User: The target is an HTH hxlR-type domain-containing protein, with this sequence: MPDHTVDSCAPHADRVEESHAEIRAAFGAFAGKWKLEILWLLSQRMHRFNELKRAIPGVTQHMLTQQLRELESDGMVRRTVYPEIPPRVEYEITDDTLRLRPVFEAIFVWSRQRQAARVGNDADDAAA

The binder is an antibody Fv, starting from: VH: QITLKESGPTLVKPTQTLTLTCTVSGFSLTDYFVHWIRQPPGKALEWLGVIYSNGFKYYNAAFMSRLTITKDNSKNQVVLTMNNMDPVDTATYYCARLDNRRNILDYWGQGTLVTVSS VL: DIQMTQSPSSLSASVGDRVTITCKASQDIFYNLAWYQQKPGKAPKLLIYDASTRATGVPDRFSGSGYGTDFTFTISSLQPEDIATYFCQQYFLTTRTFGQGTKLEIK

Structure prediction before any mutation:
């Protein structure tokens, strides 16, 4: 049945809005201060709390705790507490979230190659 | 206690498909990732790919068009399939376990030599 | 693709000598670098991981150092049983890339 509206949105508007929502949801998992830095470090290996704090300049203990709690709640990070004095707390990326390793690797390699190309272009221009 | 062992044919003709099985013991394939690596005679090791504990797979781009890695958790087996074999594919093939916490390959199989020849 | 360039390709030294092998990564891999020993017909044996951490049971004469792109492996006093090929491996995230190896022989 044809649409009788005079000025309708393009037929593709619903598909475009769905794709925007999909990509926004995908990056929403990293939404929040320090979450990207935490996931970057944990994608490489397990870290203890103080190792994460030292590796992220400017993060406070309160903020780090809050962001780790949210990542754990989202199923991206697993927290393990060992009953020592003081307690040893270890964080690691979950097995399903380890699928981000190739994504982070691709982004990092792309960024480094892009940087090298700019340096090479600057050197070529100077030599000319 | 933790072991990996590669098994399969030692001689394959060009264009044939190679199938190798890695049988593991002392750990569960639902808990650990397994990698395949090969070493051509006298040359550097080459990483082929990985199968995750949840079944996700990631392959070296150079091999992905002809490489498949599968597993059977109940049989403790990881299977490498490589299509269209060529004499340059002659190598010792290894499977290895990933220590997810450190991201290192902590246990390796003995390896199996596969020769690709007419 | 992260490439590893190892040098030298072969090395001959006397028992008691200090041996040094280097690896250079084509890009920053931070400390995600391992060193292996491989004897003929055997699987690789992990000696060093995280650039400088000795694996369990590895003698003190084996050490590693480096960060970023330049890495060094040292045997402080070569022993007869150290005859092997040694190679580095990057494990930055998912991919693995190996150096071509250094064949170590005793004079």
């Amino acid at each position: 049945m044809p649409d009788h509206t005079v000025d309708s949105c393009a037929p593709h508007a619903d598909r475009v809005e769905e794709s925007h929502a999909e990509i926004r949801a995908a990056f929403g998992a990293f939404a929040g201060k320090w979450k990207l830095e935490i996931l970057w470090l944990l994608s490489q290996r397990m870290h203890r709390f103080n190792e994460l704090k030292r590796a992220i300049p400017g993060v406070t203990q309160h903020m780090l705790t809050q962001q780790l709690r949210e990542l754990e709640s989202d199923g991206m990070v697993r927290r393990t507490v060992y009953p020592e004095i003081p307690p040893r707390v270890e964080y690691e990326i979950t097995d399903d979230t380890l699928r981000l390793r190739p994504v982070f690797e691709a982004i990092f390699v792309w960024s480094r190659q892009r940087q090298a190309a700019r340096v090479g272009n600057d050197a070529d221009d100077a030599a000319a | 206690q933790i072991t990996l062992k590669e098994s399969g044919p030692t001689l394959v003709k060009p264009t044939q498909t190679l199938t190798l099985t890695c049988t593991v013991s002392g750990f569960s394939l639902t808990d650990y990732f397994v990698h395949w690596i090969r070493q051509p005679p006298g040359k550097a090791l080459e990483w082929l790919g990985v199968i995750y504990s949840n079944g996700f797979k990631y392959y070296n781009a150079a091999f992905m068009s002809r490489l498949t890695i599968t597993k059977d958790n109940s049989k403790n087996q990881v299977v490498l399939t490589m299509n269209n074999m060529d004499p340059v594919d002659t190598a010792t093939y290894y499977c290895a376990r990933l220590d997810n916490r450190r991201n290192i390959l902590d246990y390796w199989g003995q390896g199996t030599l596969v020769t690709v020849s007419s | 693709d992260i490439q590893m360039t190892q040098s030298p390709s072969s090395l001959s030294a006397s028992v008691g000598d200090r041996v040094t092998i280097t690896c250079k990564a084509s890009q920053d891999i931070f400390y995600n670098l391992a060193w292996y020993q491989q004897k003929p017909g055997k699987a690789p044996k992990l000696l060093i991981y995280d650039a400088s951490t000795r694996a369990t049971g590895v003698p003190d004469r084996f050490s590693g150092s480096g960060y970023g792109t330049d890495f060094t492996f040292t045997i402080s006093s070569l022993q007869p049983e150290d005859i092997a090929t040694y190679f580095c491996q990057q494990y930055f995230l998912t991919t693995r890339t190996f150096g071509q190896g250094t064949k170590l022989e005793i004079k």

Where does it sit?

Expert: It covers a mostly helical site, where target Trp40, Leu98 and Phe108 lie among charged residues such as Arg45, Glu92 and Glu105. Structures and binding outcomes here are computed judgments of the interface, not measurements. Numbering is sequential along each chain, and antibody residues are marked heavy or light.

User: What does heavy p.Tyr52Asp + heavy p.Arg101Tyr + light p.Asn32Tyr do?

Expert: Heavy Tyr52 hydrogen-bonds to the target Leu98 backbone, heavy Arg101 forms salt bridges with target Glu90 and Glu92, and light Asn32 hydrogen-bonds to target Gln44. The mutant is predicted to bind worse than the start, which remains the current lead. It has no reliable modelled placement, so contacts cannot explain why.

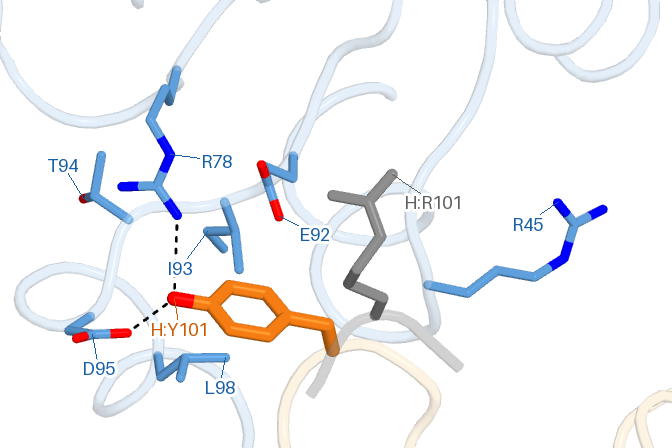
Heavy p.Arg101Tyr near target Arg78 and Glu92, with the old side chain gray, the new one orange and target residues blue. Each close-up shows one of several predicted models, with close polar atoms joined by dashes; the text counts only contacts that most of the models share.

User: And light p.Leu93Met?

Expert: Light Leu93, in CDR-L3, rests against target Ser43, Gln44, Arg101, Phe104 and Glu105. This mutant is predicted to bind better and becomes the current lead. Methionine keeps those contacts and adds target Trp40, probably because its unbranched chain reaches farther.

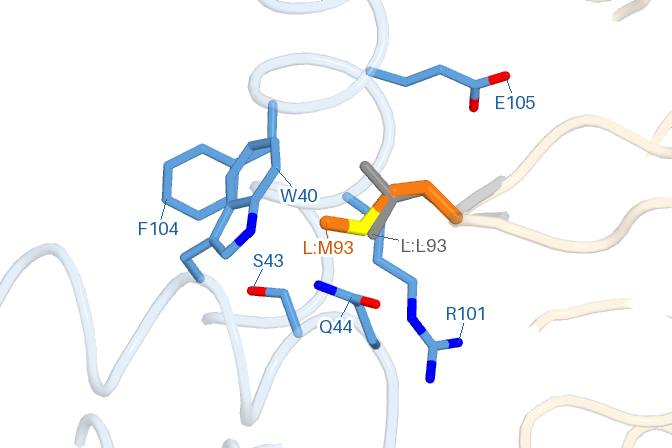
Light p.Leu93Met with target Trp40, Gln44 and Phe104.

User: What about heavy p.Phe33Asn + light p.Gln27Asn + light p.Thr94Trp?

Expert: Heavy Phe33 touches target Leu98, light Gln27 meets target Phe108, Val109 and Arg112, and the light Thr94 backbone bonds to target Glu105. Predicted binding is far worse than the current lead's. No dependable structure emerges, though lost hydrophobic packing or tryptophan's bulk could contribute.

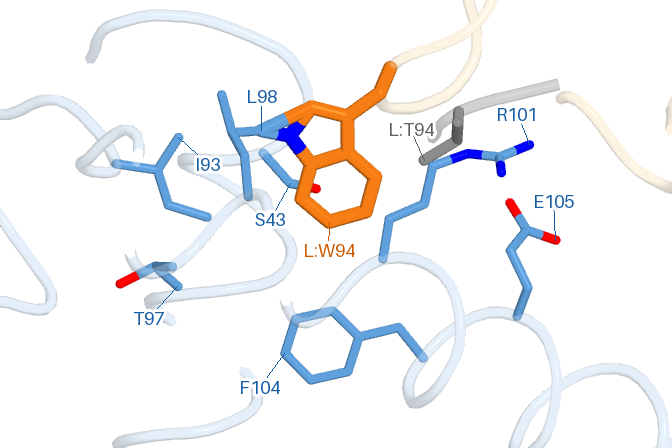
Light p.Thr94Trp with target Arg101, Phe104 and Glu105.

User: How does heavy p.Leu98Glu + light p.Tyr31Glu + light p.Phe92His fare?

Expert: Heavy Leu98 grazes target Arg101, light Tyr31 hydrogen-bonds to target Arg45, and light Phe92 lies against target Trp40, Gln44, Glu105 and Phe108. The combination is predicted to bind far worse. Its placement is uncertain, and no single substitution can be blamed.

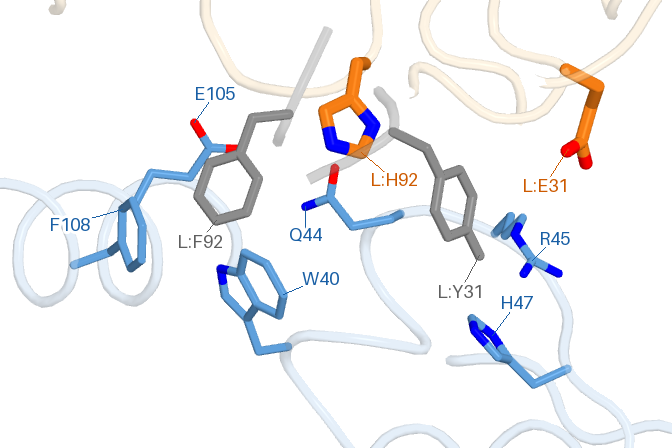
Light p.Phe92His + light p.Tyr31Glu with target Trp40, Arg45 and Phe108.

User: And heavy p.Phe56Tyr + light p.Asn32Phe + light p.Thr94Ser?

Expert: Heavy Phe56 touches target Arg99, light Asn32 hydrogen-bonds to target Gln44 and Arg45, and the light Thr94 backbone bonds to target Glu105. This one is predicted to bind worse. Tyrosine keeps its contact and serine adds a bond to target Glu105, but phenylalanine replaces two hydrogen bonds with packing. Heavy Tyr52 also loses its hydrogen bond, so polar losses may outweigh the gains.

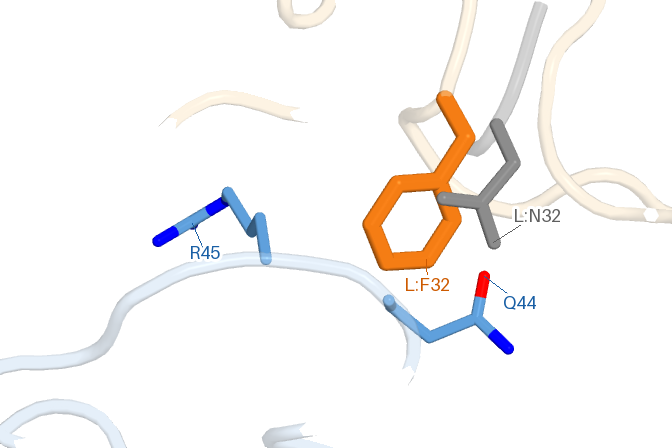
Light p.Asn32Phe with target Gln44 and Arg45.

User: What happens with heavy p.Phe33Glu + heavy p.Asn103Gln + light p.Met93Ser?

Expert: Heavy Phe33 covers target Leu98, heavy Asn103 hydrogen-bonds to target Arg101, and light Met93 reaches target Trp40 and Phe104. The mutant is predicted to bind far worse. Without a trustworthy structure, lost nonpolar contact is only a plausible reason.

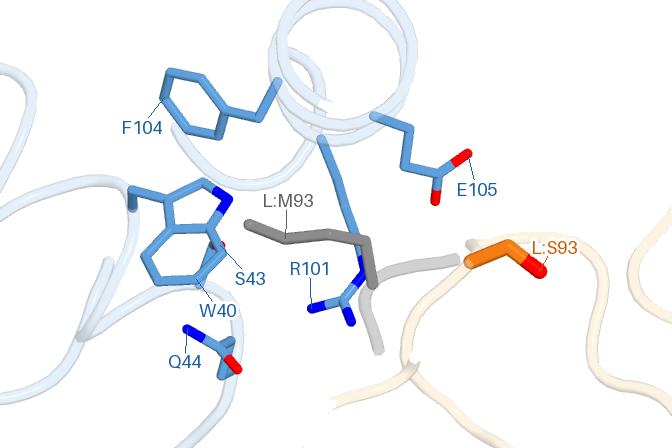
Light p.Met93Ser with target Trp40, Ser43 and Phe104.

User: What about heavy p.Asn100Arg?

Expert: Heavy Asn100, in CDR-H3, hydrogen-bonds to target Arg101. With arginine, the antibody is predicted to bind worse. The new side chain forms a salt bridge with target Asp95 and bonds to the target Ile93 backbone. However, it gives up the old bonds and approaches positively charged target Arg78, which may cost more.

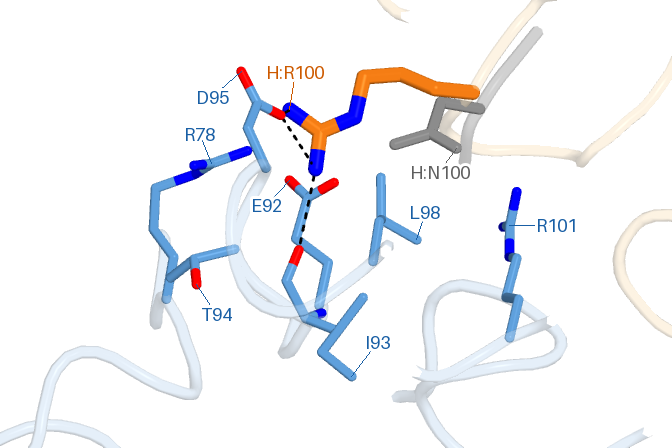
Heavy p.Asn100Arg with target Arg78, Ile93 and Asp95.

User: And heavy p.Phe56Tyr alone?

Expert: Heavy Phe56, in CDR-H2, leans on target Arg99. The mutant is predicted to bind about the same, so the current lead stays. Tyrosine makes the same contact, and its hydroxyl apparently adds little.

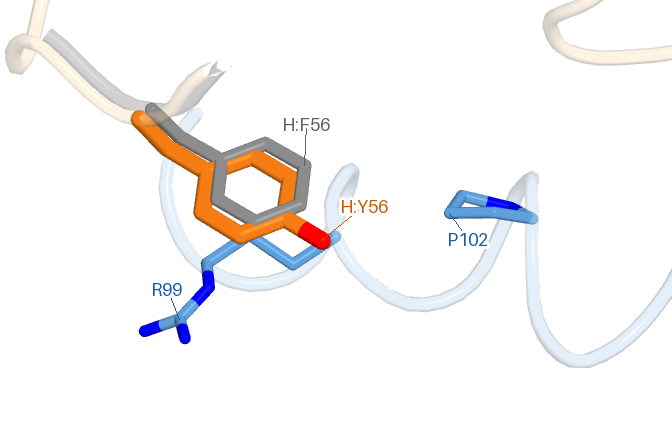
Heavy p.Phe56Tyr with target Arg99 and Pro102.

User: How about heavy p.Tyr52Phe + light p.Phe92Arg + light p.Thr95Val?

Expert: Heavy Tyr52 bonds to the target Leu98 backbone, light Phe92 meets target Trp40 and Phe108, and light Thr95 hydrogen-bonds to target Glu105. Predicted binding is far worse. The antibody shifts: phenylalanine packs without the hydrogen bond, arginine trades aromatic packing for a backbone bond to target Arg101, and valine makes no stable contact. Any of these losses could matter.

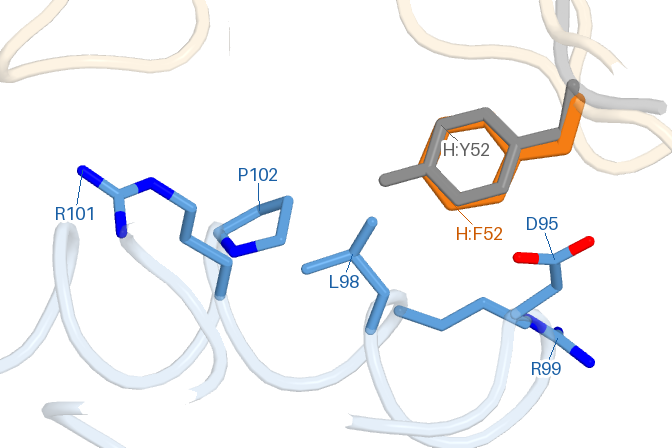
Heavy p.Tyr52Phe with target Leu98 and Arg99.

User: What does heavy p.Asn103Trp + light p.Met93Trp do?

Expert: Both original residues touch target Arg101, and light Met93 also nestles among target Trp40, Gln44 and Phe104. The mutant is predicted to bind far worse. Two large rings may crowd this area, but there is no reliable placement to confirm that.

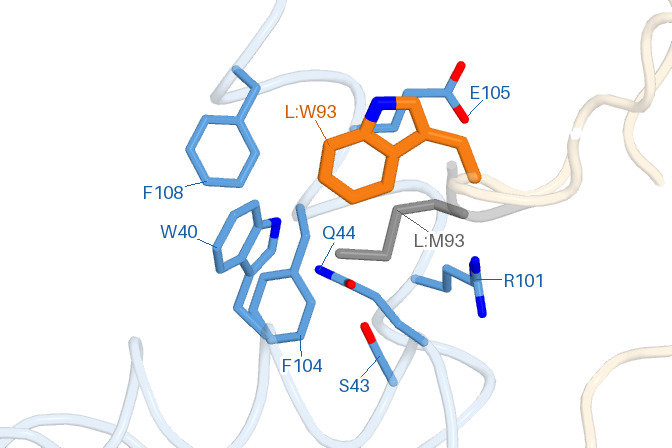
Light p.Met93Trp with target Trp40, Arg101 and Phe104.

User: And heavy p.Arg101Asn?

Expert: Heavy Arg101 pairs with target Glu90 and Glu92, and hydrogen-bonds to target Tyr82 and the target Met46 backbone. The asparagine version is predicted to bind worse. Only the backbone bond survives, suggesting that this acidic patch needs arginine's reach and charge.

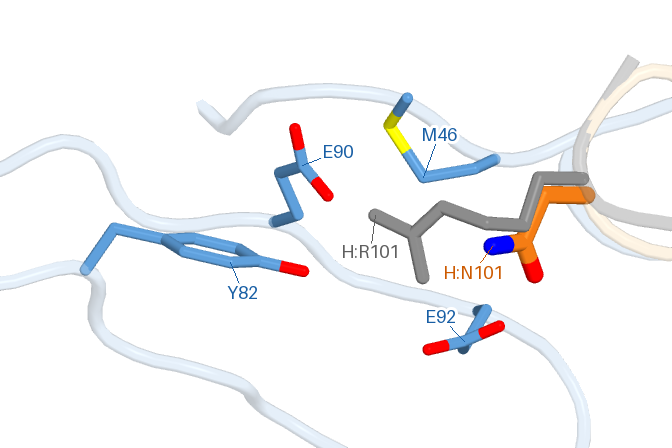
Heavy p.Arg101Asn with target Met46, Tyr82, Glu90 and Glu92.

User: What about light p.Tyr31Glu + light p.Tyr91Pro + light p.Thr94Ser?

Expert: Light Tyr31 bonds to target Arg45, which light Tyr91 only brushes, and the light Thr94 backbone bonds to target Glu105. Predicted to bind better, this mutant becomes the current lead. Glutamate forms a salt bridge with target Arg45, proline's backbone bonds to target Arg101, and serine adds a side-chain bond to target Glu105. Together these may outweigh the bonds that heavy Asn100 and heavy Asn103 lose to target Arg101.

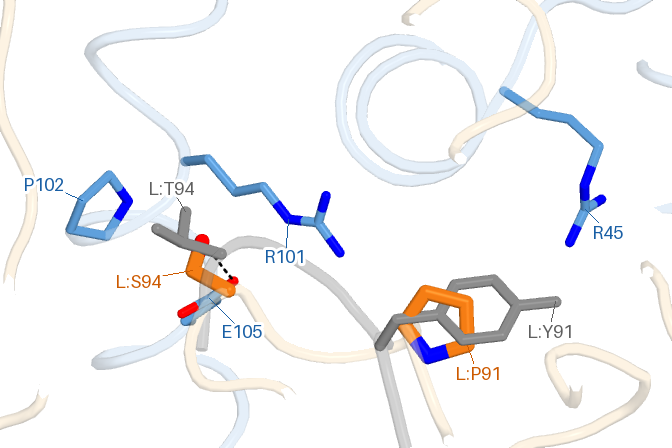
Light p.Thr94Ser + light p.Tyr91Pro with target Arg45, Arg101 and Glu105.

User: How does heavy p.Phe33Trp fare?

Expert: Heavy Phe33, in CDR-H1, now touches target Asp95 and Leu98. The mutant is predicted to bind worse. Tryptophan retains only target Leu98, while heavy Tyr52 and light Pro91 lose hydrogen bonds, so the larger ring probably disturbs the surrounding fit.

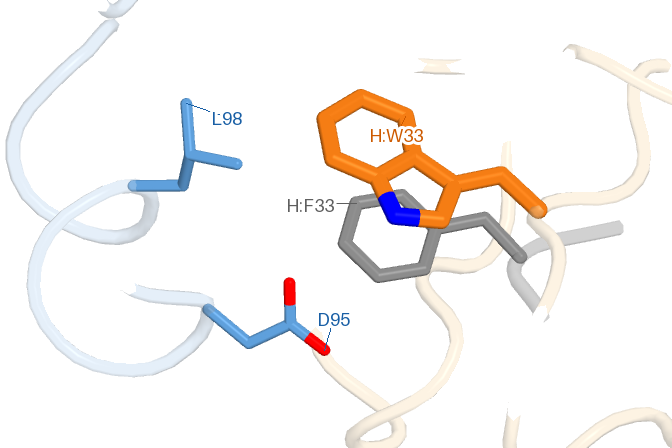
Heavy p.Phe33Trp with target Asp95 and Leu98.

User: And heavy p.Phe56Tyr + light p.Glu31Tyr?

Expert: Heavy Phe56 contacts target Arg99, and light Glu31 pairs with target Arg45. This combination is predicted to bind worse. The heavy-chain contact persists, while the salt bridge gives way to a hydrogen bond and packing. Since heavy p.Phe56Tyr alone is neutral in an earlier lead, the lost charge pair is the likelier cause.

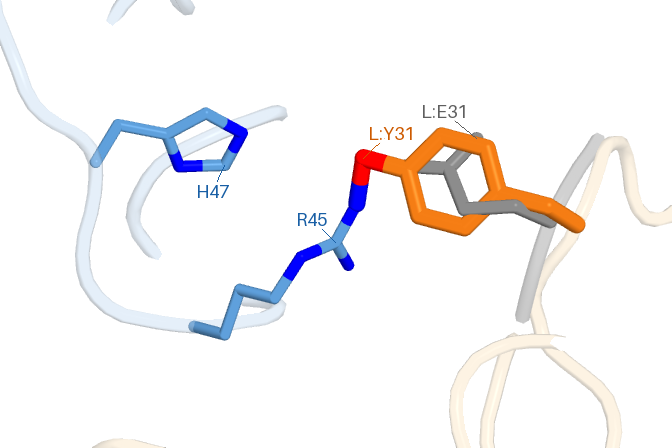
Light p.Glu31Tyr with target Arg45 and His47.

User: What about heavy p.Tyr58Leu?

Expert: Heavy Tyr58, in CDR-H2, sits against target Pro102. Predicted binding is essentially unchanged, and the current lead stays. Leucine preserves that contact, which seems not to require a ring.

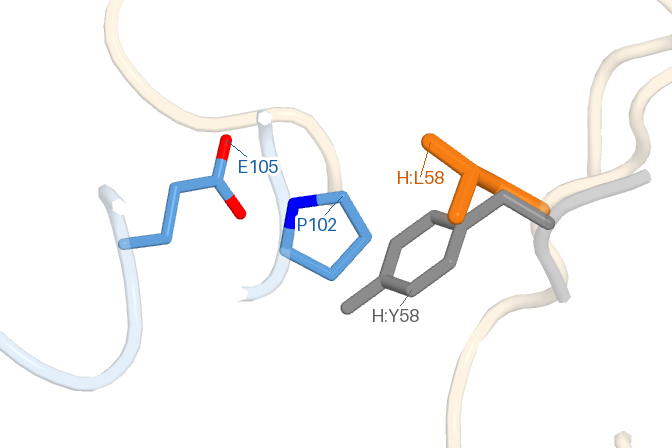
Heavy p.Tyr58Leu with target Pro102 and Glu105.

User: And heavy p.Asn100Arg + light p.Pro91Thr?

Expert: Heavy Asn100 now only skims target Arg45, Asp95 and Leu98, and the light Pro91 backbone bonds to target Arg101. The mutant is predicted to bind better and becomes the current lead. Arginine again engages target Asp95 and Ile93 near target Arg78, and also touches target Leu98. Threonine's backbone and light Asn32 gain bonds to target Gln44. Arginine may cost less here because asparagine's bonds are already gone, but neither substitution is tested alone in this background.

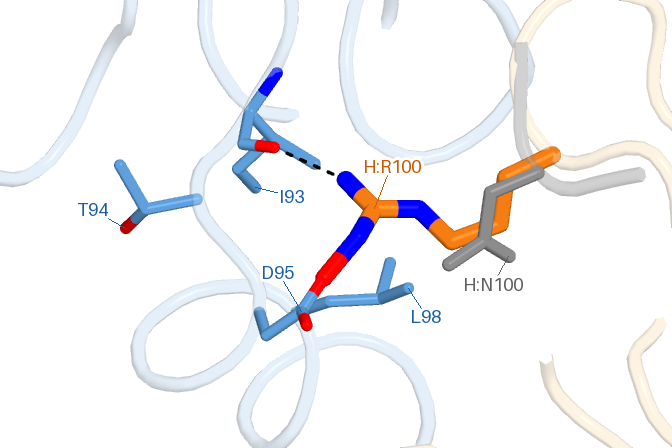
Heavy p.Asn100Arg with target Ile93, Asp95 and Leu98.

User: Which design ranks best overall?

Expert: That mutant does, with this sequence: VH: QITLKESGPTLVKPTQTLTLTCTVSGFSLTDYFVHWIRQPPGKALEWLGVIYSNGFKYYNAAFMSRLTITKDNSKNQVVLTMNNMDPVDTATYYCARLDRRRNILDYWGQGTLVTVSS VL: DIQMTQSPSSLSASVGDRVTITCKASQDIFENLAWYQQKPGKAPKLLIYDASTRATGVPDRFSGSGYGTDFTFTISSLQPEDIATYFCQQTFMSTRTFGQGTKLEIK

Relative to the start, it carries heavy p.Asn100Arg + light p.Tyr31Glu + light p.Tyr91Thr + light p.Leu93Met + light p.Thr94Ser. It is predicted to bind far better than the start, with moderate confidence in the modelled interface.

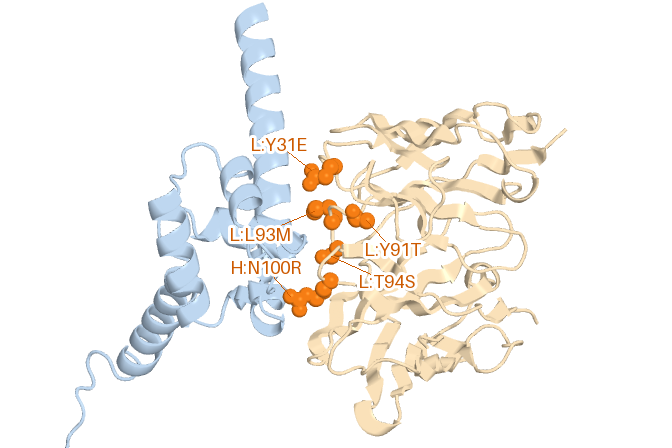
The whole final complex, with the target pale blue, the antibody pale orange and side chains that differ from the start as orange spheres.

User: What does this target want from a binder?

Expert: The predictions favor complementary charges: arginine at heavy 101 for target Glu90 and Glu92, and glutamate at light 31 for target Arg45. Arginine at heavy 100 reaches target Asp95, but is favored only in the later background, alongside light Thr91.

They also favor aromatic packing, with heavy Phe33 and Tyr52 on target Leu98, and light Phe92 on target Trp40 and Phe108. Methionine is preferred at light 93, although in the final structure it touches only target Glu105. Small polar residues appear to suit light 32 and 94, facing target Gln44 and Glu105 respectively. Heavy 56 tolerates tyrosine, and heavy 58 leucine.

The predictions argue against tryptophan at heavy 33 and asparagine at heavy 101. Bulky rings at light 32, 93 and 94 or heavy 103, and polar replacements for the central aromatics, also look unfavorable, though that evidence comes only from combined substitutions.